The binder covers a patch of a Zn-dependent hydrolase where several strands and loops come together, including the N-terminal segment and a stretch near the C-terminus. Hydrophobic side chains lie here beside lysines and aspartates. The binder is a nanobody, numbered sequentially along its chain, as is the target. All structures and changes in binding are computed, not measured.

The target sequence is: MLKNIKWFGQSGIKISTDKISIYVDPFMLKQSDKADIILITHDHPDHYSEKDIVKLKTNNQIIIAPFNINDTNIMLLPGNSITVKGIKIEAVPAYNIVKTNHPKSKNYAGFIITIDGVKIYHAGDTEKIPEMNNIQCDIAFLPLGQTYTMNTVAEAIDAALATKTKIAIPFHFGLAEGTLDDAKKFVSELTKKGVKSFIMKQE

The starting nanobody is: EVKLVESGGGLVQPGGSLRLSCAASGSISSYLFMGWYRQTPGKQRDLVADIFINGNTLYGDSVKGRFTISRDNTKNTVYLQMNSLKPEDTAVYYCYGFLGGRRDYWGQGTQVTVSS

In this first lead, the binder's Leu32, Phe33 and Phe52 all rest against target Ile167, while its Tyr37 and Asp50 make polar contacts with target Lys196. CDR3 reaches target Asp116, Asp138 and Lys166.

When Leu58 to Ser is introduced into CDR2 of the current lead, predicted binding is weakened. Leucine only grazes target Ser197 and Phe198, and serine likewise only grazes Lys196 and Phe198. New contacts appear elsewhere, but the binder's Tyr37 loses its hydrogen bond to target Lys196, and Asp50 and Phe33 lose some packing. The cost may therefore be indirect.

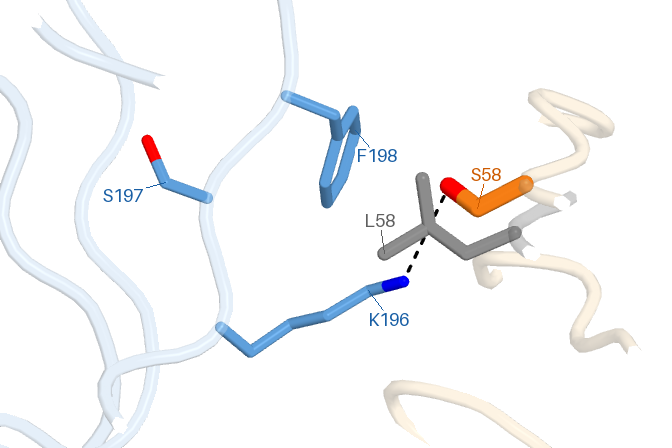
Leu58 to Ser near target Lys196, Ser197 and Phe198, with the old side chain gray, the new one orange and target residues blue. Here and below, any dashes link polar atoms that lie close in one sampled model; the text goes by what most predictions agree on, which may be fewer bonds.

The next candidate alters CDR2 by Asn54 to Leu, and its modelled grip is loosened. Leucine keeps asparagine's contacts with target Phe198 and Met200 and adds Ile5 and Ile169, a seemingly good hydrophobic match. However, binder Ile53 leaves target Asn4 and binder Asp50 lies less closely against Lys196, which may outweigh the gain.

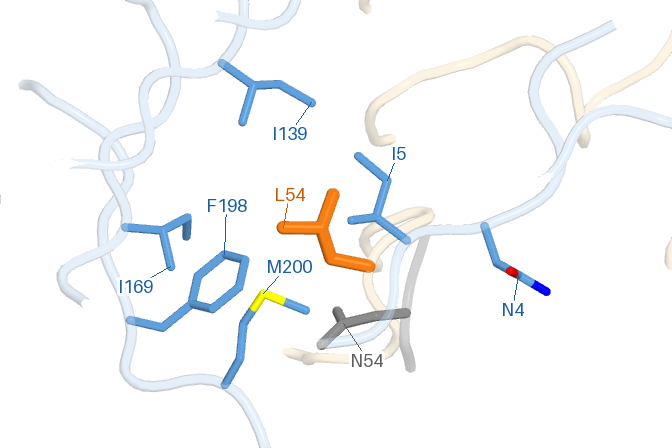
Asn54 to Leu among target Asn4, Ile5, Ile139, Ile169, Phe198 and Met200.

Phe33 to Ile, in CDR1, barely moves predicted binding, so the lead stands. Isoleucine retains the ring's contacts with target Ile167 and Lys196 but not with Lys166. That lysine instead forms a salt bridge with binder Asp104, perhaps offsetting the loss.

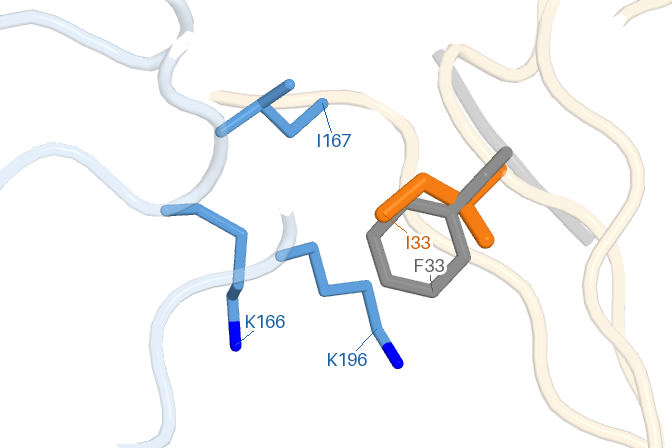
Phe33 to Ile beside target Lys166, Ile167 and Lys196.

In CDR3, Gly100 to His sharply lowers predicted affinity. Glycine sits lightly against target Gly117, Val118 and Asp138, whereas the histidine candidate cannot be placed reliably on the target. There may be no room for a ring, or the loop may need glycine's backbone freedom.

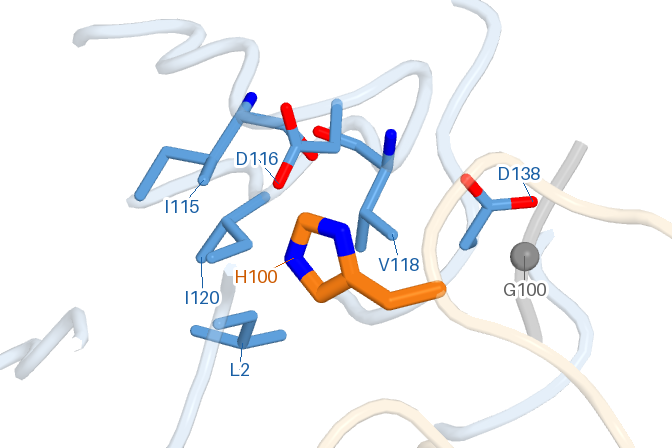
Gly100 to His, laid onto the earlier design's pose, with target Leu2, Ile115, Asp116, Val118, Ile120 and Asp138.

With Ser30 to Met in CDR1, computed binding is essentially unchanged, and serine stays. Serine touches target Met1, while the longer methionine lies against Leu2 and Lys3. One contact with the N-terminus appears to serve about as well as another.

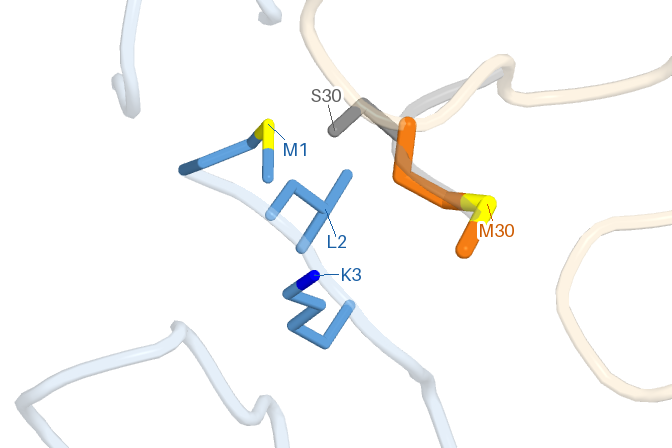
Ser30 to Met beside target Met1, Leu2 and Lys3.

Substituting Ile53 to Lys in CDR2 loosens the predicted grip. Isoleucine lies along target Leu2, Lys3 and Asn4. Lysine adds a hydrogen bond to the Leu2 backbone but gives up Asn4, and binder Phe33 and Asn54 lose target Lys166 and Met200, respectively. A positive charge beside target Lys3 may also be unwelcome.

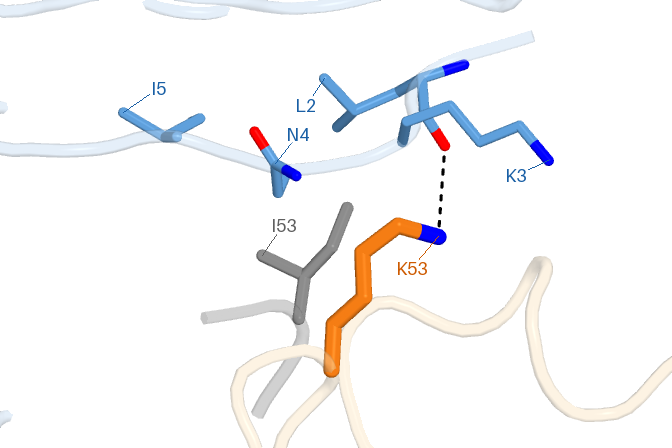
Ile53 to Lys beside target Leu2, Lys3, Asn4 and Ile5.

At the same position, Ile53 to Ser impairs predicted binding. Serine hydrogen-bonds to the backbone of target Leu2 and Lys3, and nearby binder residues gain contacts with Met1 and Leu2. Yet isoleucine's own packing is gone, and binder Asn54 again loses target Met200. Backbone hydrogen bonds alone seem a poor exchange for hydrophobic bulk here.

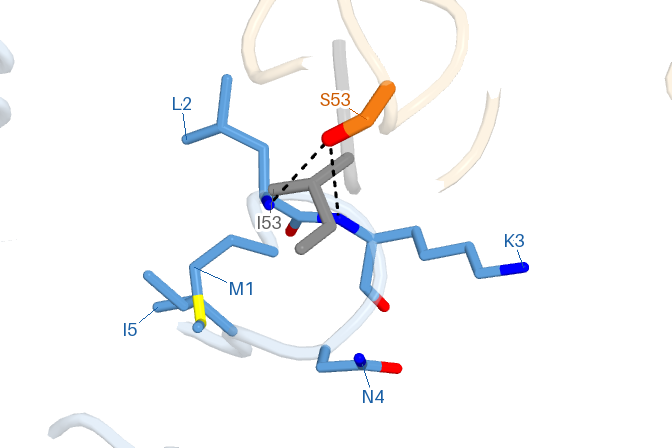
Ile53 to Ser along target Met1, Leu2, Lys3, Asn4 and Ile5.

Tyr96 to Leu, at the base of CDR3, keeps computed affinity about the same and is not adopted. Tyrosine only brushes target Lys166 and leucine makes no lasting contact, so there is apparently little to lose.

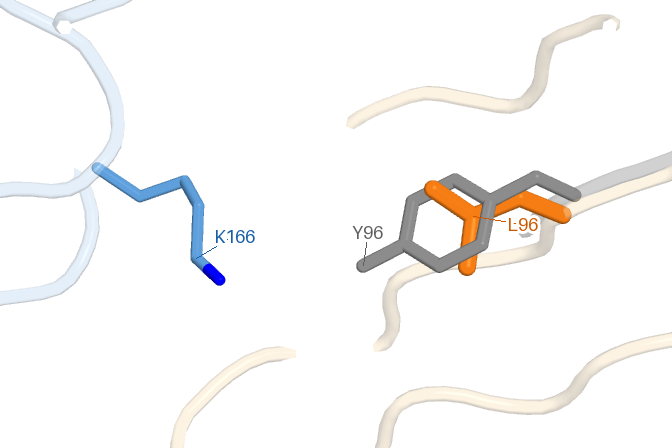
Tyr96 to Leu near target Lys166.

When Phe52 to Val enters CDR2, predicted binding is greatly weakened. The phenylalanine ring spans target Ile167, Lys196 and Phe198, and with valine no dependable bound arrangement emerges. Valine is hydrophobic too, but is probably too short to bridge these side chains.

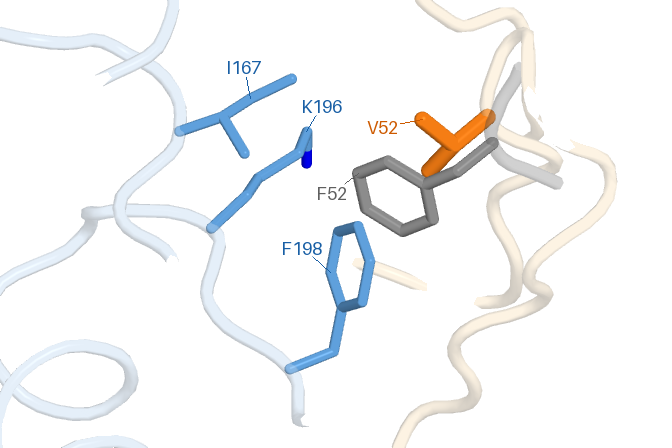
Phe52 to Val with target Ile167, Lys196 and Phe198.

Another candidate carries Arg103 to Ala in CDR3, and its modelled grip is much looser. Arginine hydrogen-bonds to the backbone of target Asp116, while alanine makes no persistent contact. The long, charged side chain appears to tether this part of the loop.

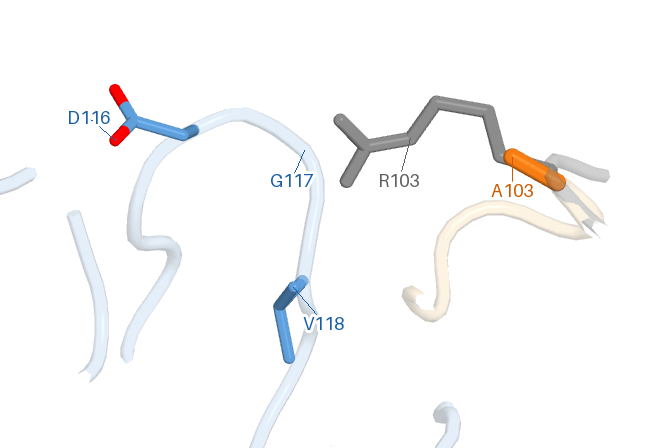
Arg103 to Ala near target Asp116, Gly117 and Val118.

Phe33 to Trp hardly shifts predicted binding, and phenylalanine is retained. The larger ring meets the same target residues, Lys166, Ile167 and Lys196, while binder Asp50 loses some packing against Lys196. Together with the isoleucine result, this suggests that the position accepts hydrophobic side chains of varied size.

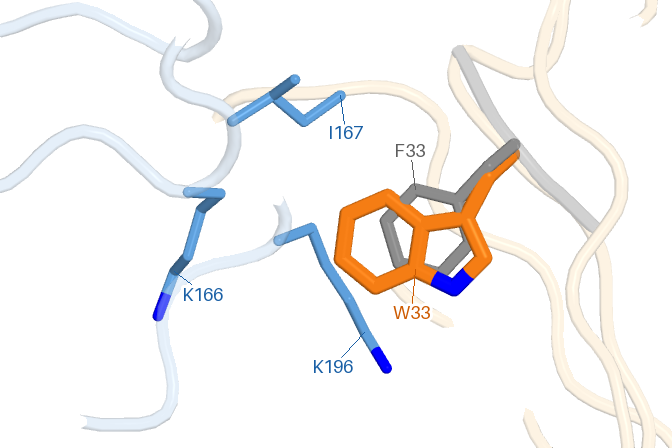
Phe33 to Trp beside target Lys166, Ile167 and Lys196.

Arg103 to Tyr lowers computed affinity. Tyrosine neither replaces the hydrogen bond to target Asp116 nor finds a steady contact of its own, and binder Asp50 loses packing against target Lys196. The penalty is smaller than with alanine, but bulk does not seem to replace arginine's reach and hydrogen bonding.

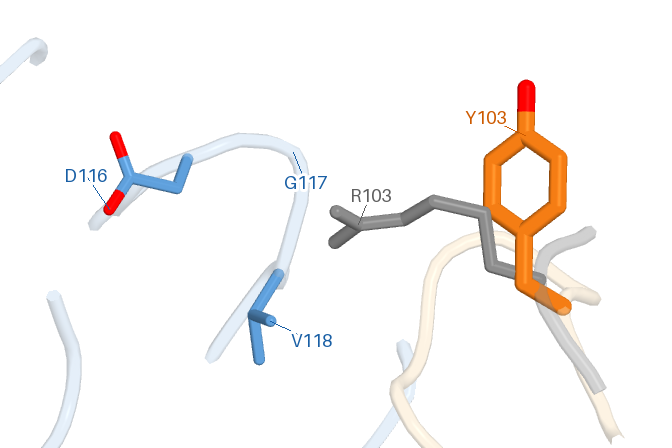
Arg103 to Tyr near target Asp116, Gly117 and Val118.

Introducing Asp50 to Thr into CDR2 weakens predicted binding severely. Aspartate lies against target Lys196 and forms a salt bridge with it, whereas the threonine candidate has no trustworthy placement on the target. A neutral side chain cannot balance the lysine's charge, which plausibly explains the loss.

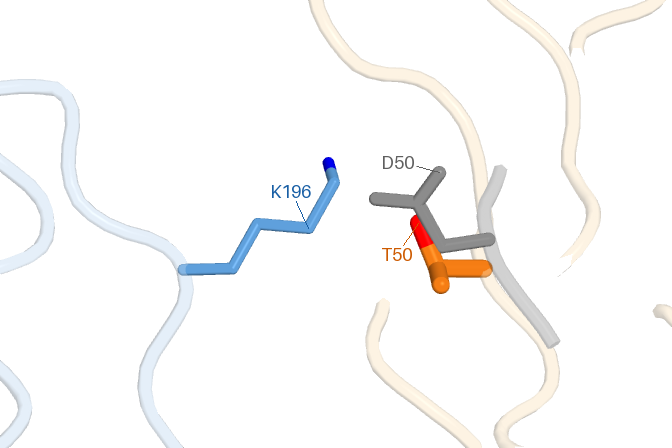
Asp50 to Thr beside target Lys196.

CDR3 is next altered by Phe98 to Tyr, and the predicted grip tightens. The ring still lies against target Asp138 and Lys166, and tyrosine adds a hydrogen bond to Asp138. Its hydroxyl is a natural partner for a carboxylate and appears to cost no existing packing. This candidate becomes the current lead.

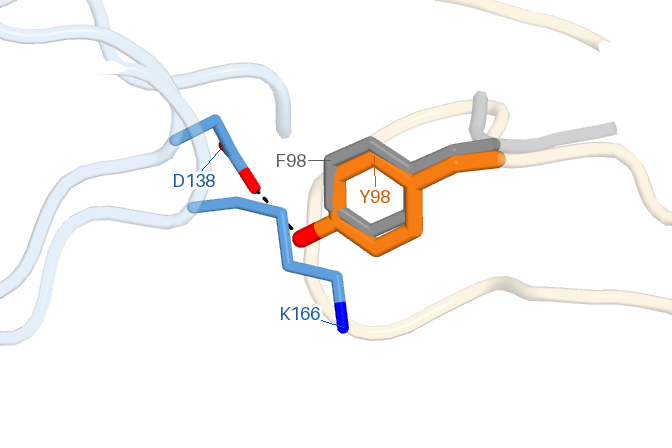
Phe98 to Tyr with target Asp138 and Lys166.

Tyr31 to Phe, in CDR1, improves predicted binding. Neither residue touches the target consistently, so the contacts do not explain the gain. The substitution is carried forward alongside Tyr98.

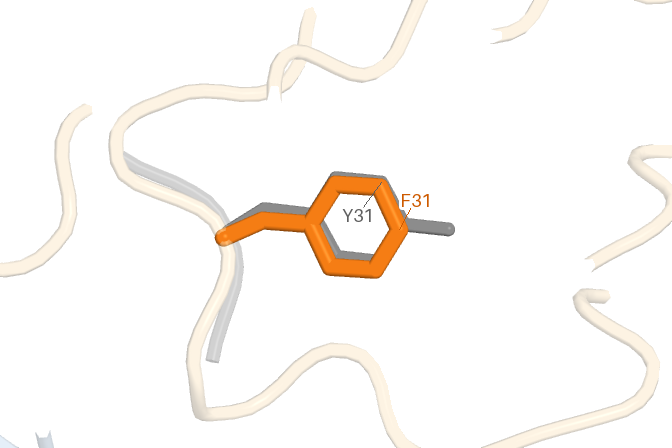
Tyr31 to Phe, with no target residue close enough to be drawn.

In this lead, Ile53 to Trp raises computed affinity. Tryptophan gives up isoleucine's contacts with target Leu2 and Lys3, keeps Asn4, and reaches Ile5, Ile139, Ile167, Phe198 and Met200. It also hydrogen-bonds to the Ile5 backbone. Binder Leu32 gains packing against target Ile139 and Ile167, although binder Ser30 loses a hydrogen bond to the Leu2 backbone and Asn54 leaves Met200. The indole seems to offer both hydrophobic bulk and a hydrogen bond, where lysine and serine gained only the bond. Trp53 joins the current lead.

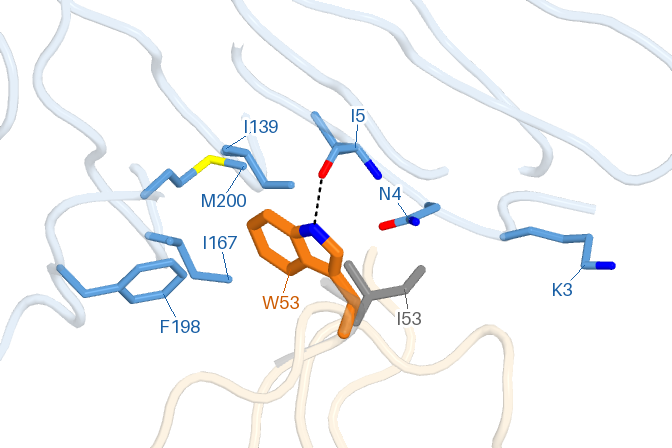
Ile53 to Trp among target Lys3, Asn4, Ile5, Ile139, Ile167, Phe198 and Met200.

When Ser30 to Gln is introduced, predicted binding is left much as it was, and the lead is kept. Glutamine touches target Met1 just as serine does, and a new contact between binder Leu58 and target Lys196 brings no evident benefit. As with methionine, extra length at position 30 seems to matter little.

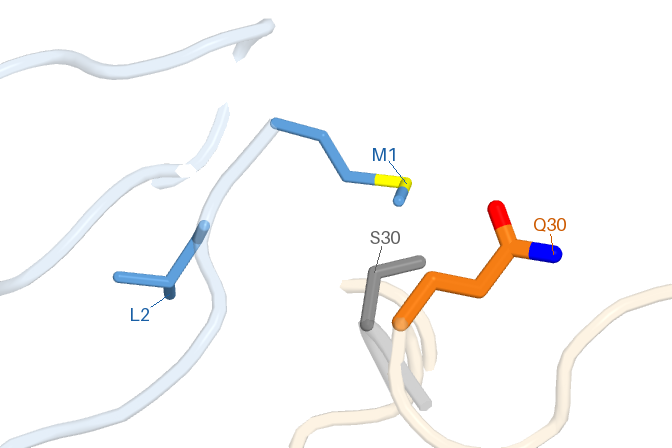
Ser30 to Gln near target Met1 and Leu2.

The substitution Trp53 to Phe loosens the modelled grip. Phenylalanine still meets target Ile5, Ile139 and Phe198, but loses Asn4, Ile167, Met200 and the hydrogen bond to the Ile5 backbone. Binder Asn54 gains target Phe198, while Leu32 loses Ile167. Aromatic character alone seems insufficient, although this comparison cannot separate tryptophan's size from its hydrogen bond.

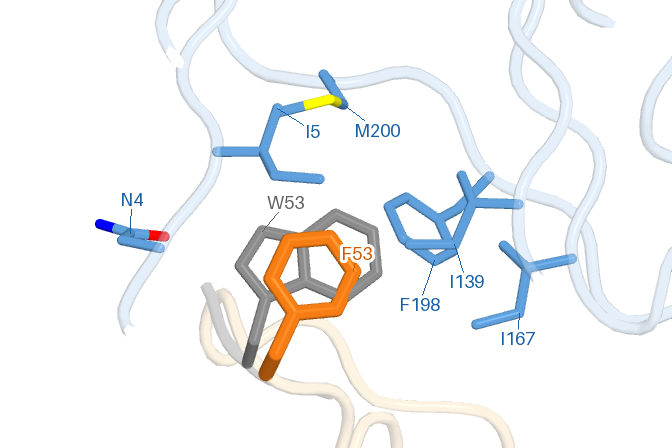
Trp53 to Phe among target Asn4, Ile5, Ile139, Ile167, Phe198 and Met200.

The best design overall combines Tyr31 to Phe, Ile53 to Trp and Phe98 to Tyr. It is predicted to bind far better than the starting nanobody, and its interface is modelled with confidence.

Its sequence is: EVKLVESGGGLVQPGGSLRLSCAASGSISSFLFMGWYRQTPGKQRDLVADIFWNGNTLYGDSVKGRFTISRDNTKNTVYLQMNSLKPEDTAVYYCYGYLGGRRDYWGQGTQVTVSS

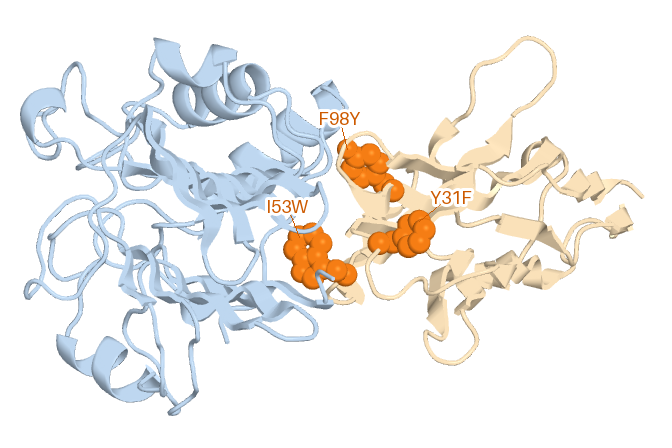
The final complex, with the target pale blue, the binder pale orange and the side chains that differ from the start as orange spheres.

Against this target, the predictions favor large aromatic side chains over the hydrophobic patch formed by Ile5, Ile139, Ile167, Phe198 and Met200. The binder supplies Phe52 and Trp53, the latter also bonding to the target backbone, with Leu32 and a hydrophobic residue at 33 alongside. Around this core, they favor matched polar partners: binder Asp50 and Tyr37 for target Lys196, Tyr98 and the Gly101 backbone for target Asp138, and Arg103 for the backbone of target Asp116. Phenylalanine is preferred to tyrosine at binder position 31 for reasons that remain unclear, while positions 30 and 96 tolerate the substitutions tried.

The predictions argue most strongly against shrinking the binder's Phe52, neutralizing Asp50, truncating Arg103 or putting a bulky residue at Gly100. They also disfavor lysine or serine at 53, leucine at 54 and serine at 58, all of which gain new contacts while giving up established ones.